The target is a putative pre-16S rRNA nuclease from Gammaproteobacteria, or possibly one domain of it: MYNKTLLCFDYGEKRIGVAVGQTVTSTATALQTVLVINKKPDWEAIKILIDEWKPDKFIVGHPFTLHGTRQKMTDAAERFSRQLKHRFKLPVDLIDEQLSSYEAQQELKSTRNLDPTSAKLILETWFRENTNFEHRQINNNKED

The starting design is an 86-residue minibinder: ALRRLLIVLDQFREFLGRAPPRYRRAVRQLIRAMEDLARGLRAGADLGALRREFRRRKRRMARHARRDVREMLDAAEDQMDSIFSQ

Predicted complex (target, then binder):
Amino acid sequence: MYNKTLLCFDYGEKRIGVAVGQTVTSTATALQTVLVINKKPDWEAIKILIDEWKPDKFIVGHPFTLHGTRQKMTDAAERFSRQLKHRFKLPVDLIDEQLSSYEAQQELKSTRNLDPTSAKLILETWFRENTNFEHRQINNNKED
Amino acid sequence: ALRRLLIVLDQFREFLGRAPPRYRRAVRQLIRAMEDLARGLRAGADLGALRREFRRRKRRMARHARRDVREMLDAAEDQMDSIFSQ
């Protein structure tokens, strides 16, 4: 199968942004926010999304400081990634991010409801690193 | 089924804006075929007939397409089949 469907998660302590993408178009779409209550993700909501989209792989944001050092959310994202893999038995890729200010970004995302948009941006980064459309174009031209 | 179709349709609309020129005619035709499918679903048309018409249009698009365009068209058909098998 030439296309893979990807679900991408921007994990946060209270909210998880979700996006979906297709490798055939290298296009990501913001979907929704999933709640986290007392550090427990709404796994039922996540399962519904997985049943709906039948993804082949998960993508999870992997936040670091602007200096490339670990922070609290680095560990939390890694834990969430392991929980995803354990529960749903699909491969998970972590995408490193360097954030200018976690607290400022959380406030901005909450105020403007940007959690799914942040997940879309993470998935777009994955596409740039893993599925270069122009590279694929060049290879196809050689085969014909 | 309609919700997922509309999301996939929007993904191809976004792809159109940045696709290489050789893809653009096929992507426009594909978008129109998906729009017609969505319109038929809203109107309560027979799903089997809608799917057969989509496959017929896709085959016409693919007849003389280059390999990379044909692969995109095949992937789109697989996505439609997945949407309607649930």

Every structure and change in binding described here is computed, not measured.

The binder meets the target with two helices. On helix 1, R3 forms a salt bridge with target E52, while R4 hydrogen-bonds to that residue's backbone and rests against target E52 and W53. Binder I7 lies against target T29 and W53, and binder Q11, F12, E14, F15 and R18 follow the target from T25 to T29. On helix 4, M72 and A75 touch target V24, and binder Q79 hydrogen-bonds to target Q22. This design is the first running best.

Is the R4A, A75I variant predicted to gain or lose affinity for the target?

It is predicted to lose affinity. Alanine lacks the reach that lets binder R4 contact target E52 and W53, and isoleucine adds branched bulk beside target V24. Either could be costly, but the variant cannot be placed reliably, so its contacts are unknown.

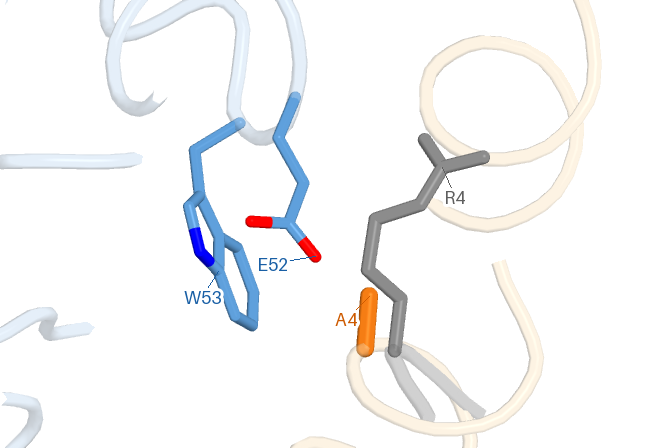
R4A beside target E52 and W53, with the old side chain gray, the new one orange and target residues blue. Dashes in these pictures mark polar contacts in a single prediction; some don't hold up in repeat predictions, and the text doesn't count them.

If F15I and Q79H were made, would you expect a stronger or weaker binder?

Much weaker, by prediction. The edits replace the aromatic ring against target T25 and the amide that bonds to target Q22. No dependable binding arrangement emerges to show which matters more.

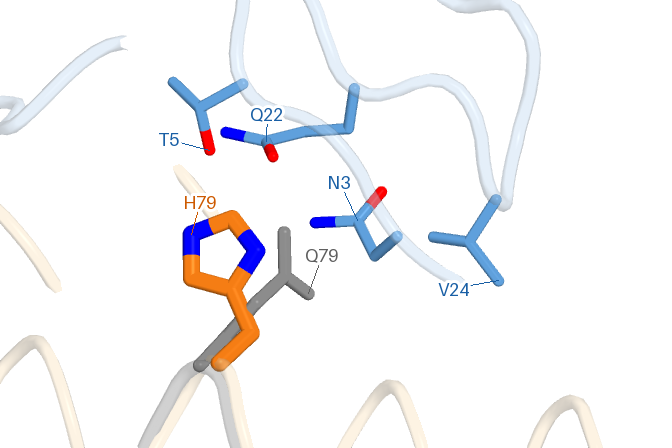
Q79H laid onto the earlier design's pose, near target N3, T5, Q22 and V24.

What is your verdict on F12Y with R66E: tighter, looser or the same predicted binding?

Tighter in the model, and this variant becomes the running best. Tyrosine rests on target T25 just as phenylalanine does. Binder position 66, in a loop, turns from positive to negative but has no lasting target contact either way. The contacts do not explain the gain.

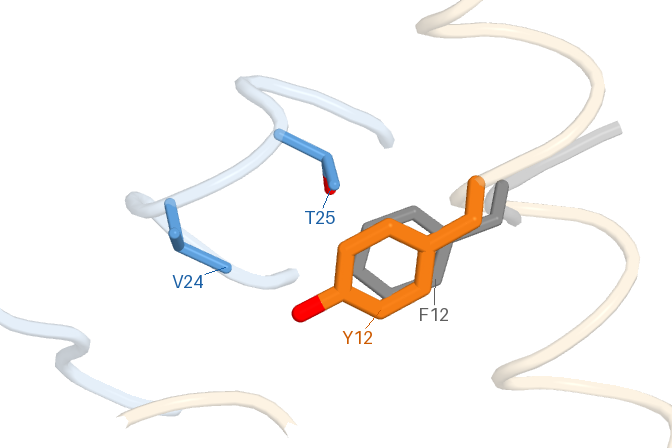
F12Y beside target V24 and T25.

Would one expect the E66R, M72F variant to bind less well than the running best?

Yes, much weaker binding is predicted. Phenylalanine keeps methionine's contact with target V24 and also reaches target M1, while binder R18 gains a hydrogen bond to target T27. The restored arginine still has no steady partner on the target. The ring may fit poorly or the loop's charge may matter, but added contacts clearly do not guarantee improvement.

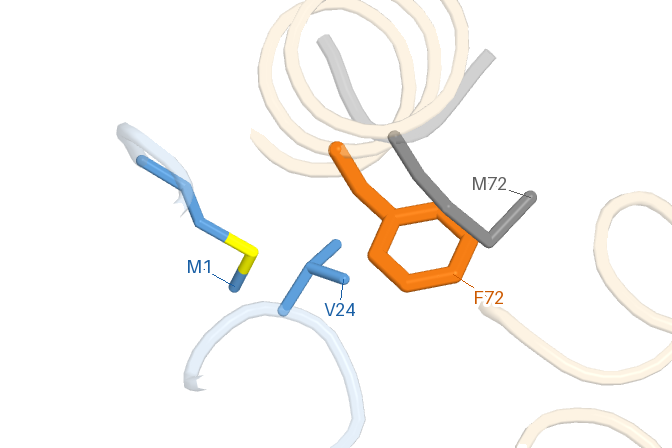
M72F beside target M1 and V24.

Would the R3K, R4L variant hurt the binder's predicted grip?

Yes, it is predicted to weaken it greatly, leaving no trustworthy pose. In the running best, binder R3 only grazes target L31, Q32 and E52, and lysine preserves its charge. Leucine, however, cannot supply binder R4's hydrogen bond to the target E52 backbone, which makes R4L the likelier cause, though an unproven one.

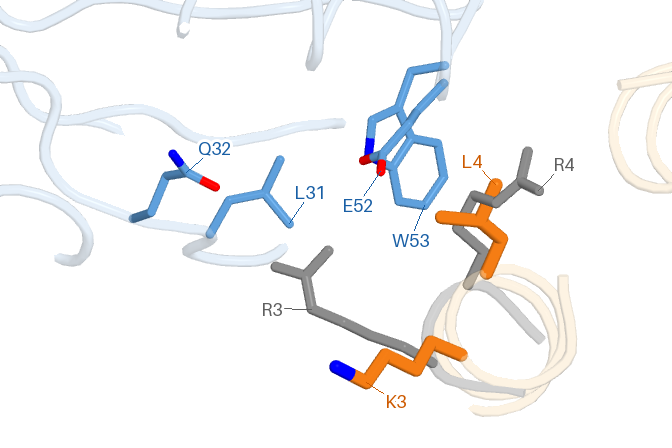
R4L and R3K near target L31, Q32, E52 and W53.

Does the I7F, E71W variant gain or lose modelled affinity?

It loses a great deal of modelled affinity. Binder I7 sits against target T29 and W53, where a rigid ring may not fit. On helix 4, tryptophan replaces a glutamate with no consistent target contact. The variant's placement is uncertain, so crowding is only an inference.

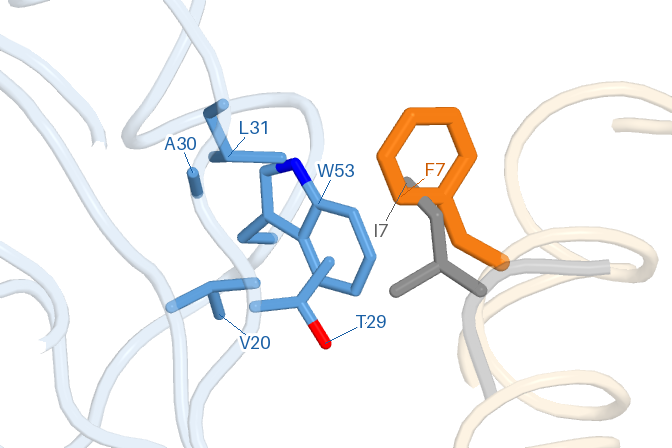
I7F among target V20, T29, A30, L31 and W53.

If I7K and V8F were made, would you call the predicted result stronger or weaker?

Far weaker, as computed, and without a reliable pose. Lysine brings a charge to where isoleucine offers a nonpolar surface to target T29 and W53, and burying a charge is generally expensive. Phenylalanine also enlarges binder V8, which only brushes target W53, so the blame may be shared.

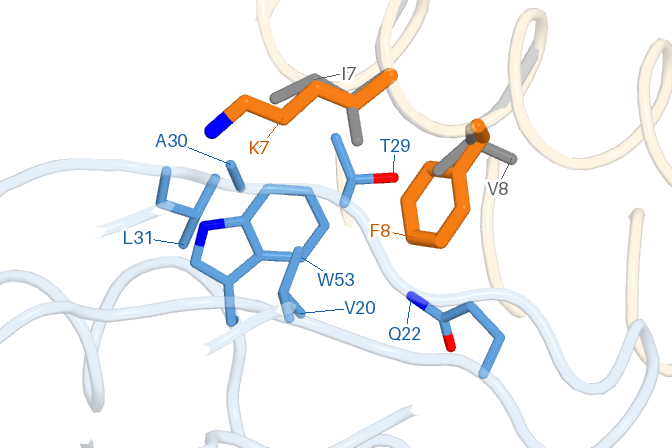
I7K and V8F laid onto the earlier design's pose, near target V20, Q22, T29 and W53.

Would one expect the Y12F, Q79V variant to bind less well than the running best?

No, one would expect far better binding, and it becomes the running best, with R66E carried along. Valine gives up glutamine's hydrogen bond to target Q22 and instead nestles against target N3 and Q22. The restored binder F12 touches target V24 as well as T25.

Elsewhere, binder Q11 gains a hydrogen bond to the target V20 backbone, binder A75 meets target N3, and binder I83 meets target W53, although binder M72 leaves target V24. A compact nonpolar residue at 79 may let both helices settle more closely, but the edit is not tested alone.

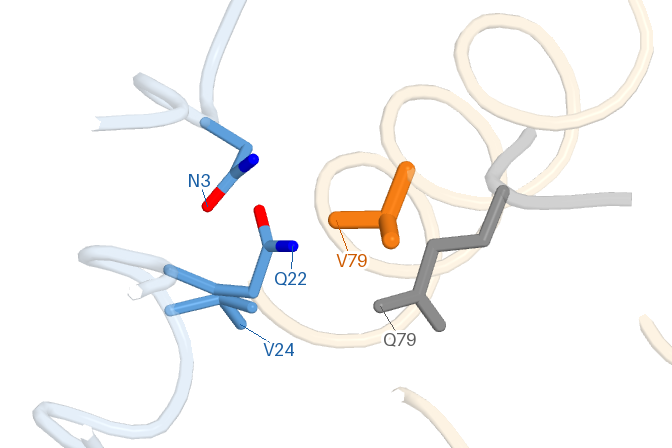
Q79V beside target N3, Q22 and V24.

Would R4Y with E14H hurt the binder's modelled hold on the target?

Yes, modelled binding weakens sharply. Tyrosine stays against target W53 but loses arginine's packing and backbone hydrogen bond at target E52, and binder I83 comes off target W53. Histidine keeps the contact with target T27 and removes a negative charge near target E124. Any relief from that repulsion appears to be outweighed.

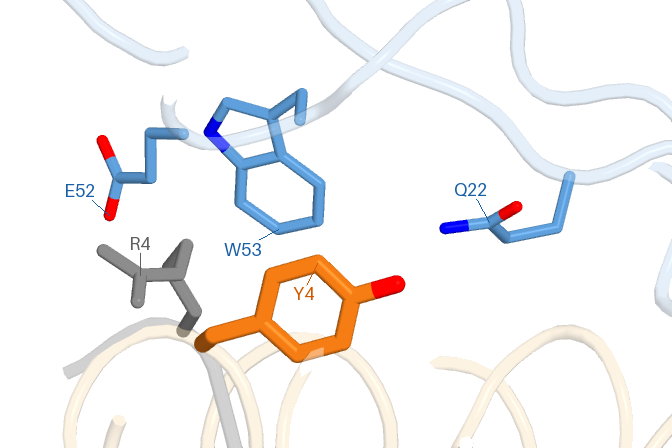
R4Y near target Q22, E52 and W53.

Is affinity predicted to rise or fall with R3L and I7R?

It is predicted to fall steeply, and the variant finds no convincing placement. Binder R3 makes only glancing contacts, whereas binder I7 lies firmly against target T29 and W53. As with lysine, a long charged side chain at 7 probably suits that spot poorly, though R3L may contribute.

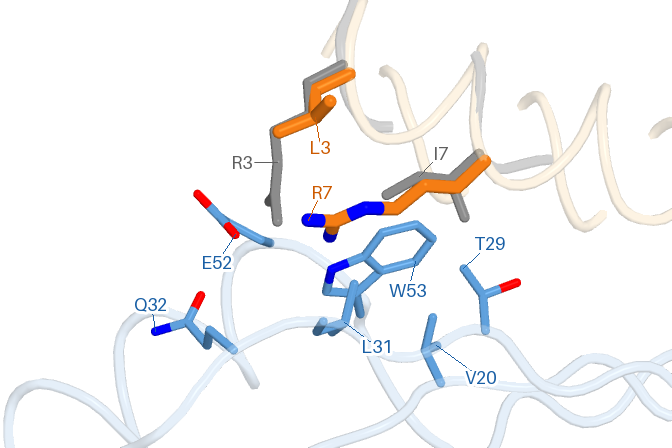
I7R and R3L laid onto the earlier design's pose, near target T29, L31, E52 and W53.

With S82N and S85Y in place, would you expect a stronger or weaker binder?

Neither; predicted binding is comparable, and the running best stands. Binder position 82 skims target E52, W53 and K54 before and after, with asparagine adding a faint touch on target T5. Binder position 85 only brushes target K54, even as tyrosine. Both seem too peripheral for these edits to matter much.

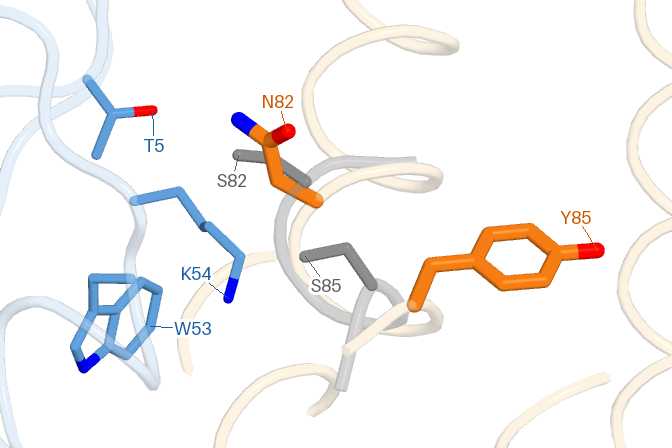
S82N and S85Y near target T5, W53 and K54.

How would you judge V8T with V79M: tighter, looser or the same in the model?

Looser, by prediction. Threonine keeps valine's light contact with target Q22 and W53. Methionine retains target N3 and Q22 and extends to V24, but binder F12 loses target V24, binder A75 loses target Y2, and binder R4 no longer packs against target E52. The longer side chain may unsettle its neighbours, despite a salt bridge gained between binder R3 and target E52.

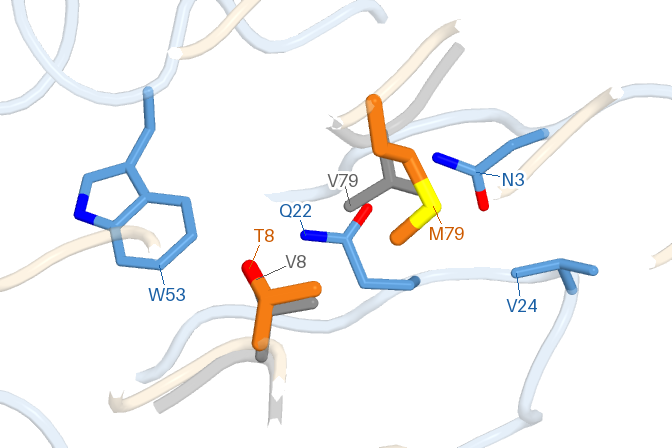
V79M and V8T near target N3, Q22, V24 and W53.

Should one expect poorer binding from V8F with S85M than from the running best?

Yes, weaker binding is predicted. The ring at 8 presses against target Q22 and V24, while methionine at 85 loses the faint touch on target K54. Binder Q11 loses its bond to the target V20 backbone, and binder V79 and I83 come off target Q22 and W53 respectively. The ring may win its contacts at their expense.

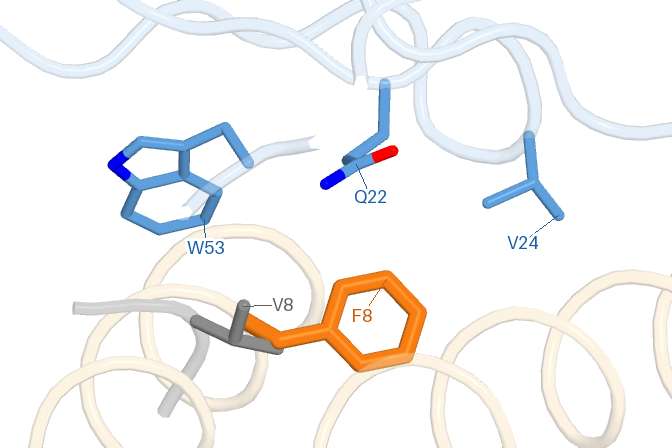
V8F beside target Q22, V24 and W53.

Would the R3F, V8S variant be expected to loosen the binder's grip?

Yes, a large loss is expected. Phenylalanine only grazes target E52 and W53, while serine forms a new hydrogen bond to target Q22. Binder Q11 and R18 also gain hydrogen bonds to target T27, but binder I83 loses target W53. New polar bonds may bring little benefit when they replace bonds to water, though the contacts do not explain so large a drop.

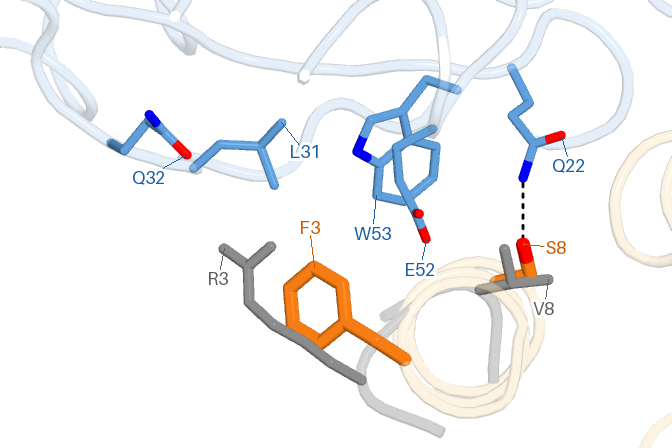
R3F and V8S near target Q22, L31, Q32, E52 and W53.

Does the A75F, D78W variant gain or lose computed affinity?

It loses computed affinity heavily. In the running best, binder A75 tucks against target Y2, N3 and V24, and binder D78 hydrogen-bonds to the target Y2 backbone. With the two large rings, the binder shifts: F75 lies against target N3 and Q22, while W78 meets target K54 and loses the hydrogen bond. Binder Q11, F12 and V79 also lose contacts, suggesting there is too little room for this bulk.

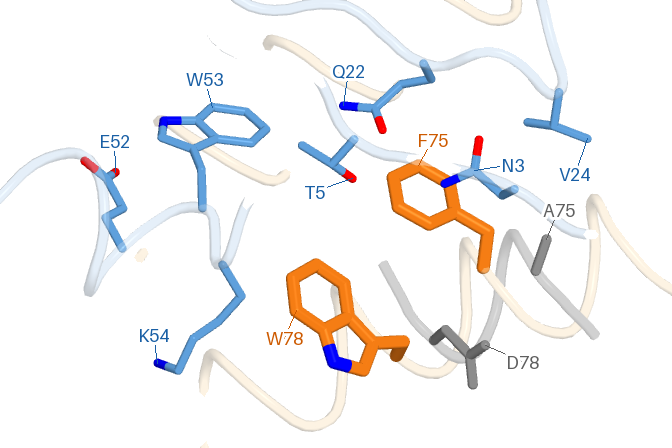
A75F and D78W near target N3, Q22, V24 and K54, with the old binder laid onto the new pose.

If E14R and D74R were made, would the modelled binder be stronger or weaker?

Much weaker in the model. Arginine at 14 stays on target T27 and adds hydrogen bonds to target T29 and the A28 backbone, but trades a like charge near target E124 for another near target K120. Arginine at 74 barely reaches target Y2, against which aspartate packs. Binder A75 also loses target Y2, and binder R4 loses its bond to the target E52 backbone. These costs plausibly exceed the gains.

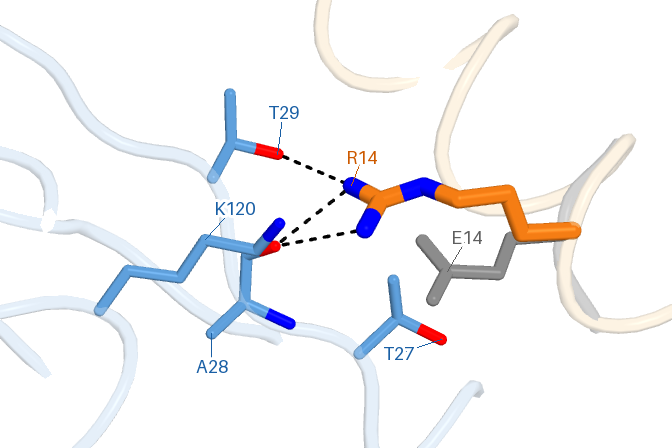
E14R beside target T27, A28, T29 and K120.

What is the verdict on R4K with A75F: tighter, looser or unchanged predicted binding?

Far looser, by prediction. Lysine preserves the hydrogen bond to the target E52 backbone and the contact with target W53, but not the packing against E52. Phenylalanine trades target Y2 for Q22, the binder shifts, and binder V79 and I83 lose their packing on the target. Both variants containing A75F move, which suggests that a ring here displaces helix 4.

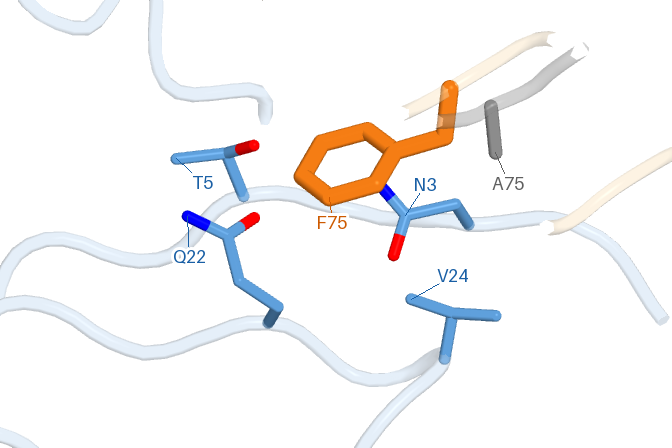
A75F near target N3, T5, Q22 and V24, with the old binder laid onto the new pose.

The best design overall comes from the Y12F, Q79V variant and is predicted to bind far better than the start, with a confidently modelled interface. Because position 12 returns to phenylalanine, it differs from the start only by R66E and Q79V: ALRRLLIVLDQFREFLGRAPPRYRRAVRQLIRAMEDLARGLRAGADLGALRREFRRRKRRMARHAERDVREMLDAAEDVMDSIFSQ

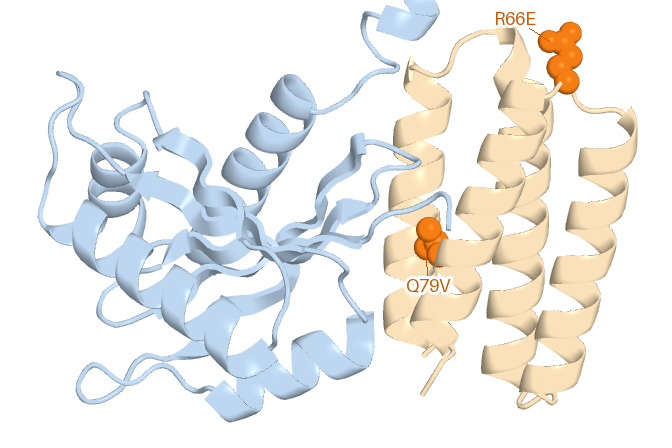
The final complex, with the target pale blue, the binder pale orange and side chains that differ from the start as orange spheres.

On helix 1, the predictions favor arginine at 4, which both bonds to the target E52 backbone and lies against target E52 and W53, and isoleucine at 7, a nonpolar fit against target T29 and W53. They favor keeping a small valine at 8, glutamine at 11 to bond with target V20 and T29, and aromatic rings at 12 and 15 around target T25. Binder E14 rests on target T27, and binder R18 bonds to the backbone of target T25 and S26.

On helix 4, they favor compact nonpolar residues: alanine at 75 against target Y2, N3 and V24, valine at 79 against target N3 and Q22, and isoleucine at 83 against target W53. Aspartates at 74 and 78 engage target Y2. Binder E66 is retained without an evident interface role.

Since the edits come in pairs, these preferences are inferences. The predictions argue against replacing binder R4, putting a charge or ring at 7, adding bulk at 8 or 75, lengthening 79, or gaining new contacts at the cost of the packing the two helices already make.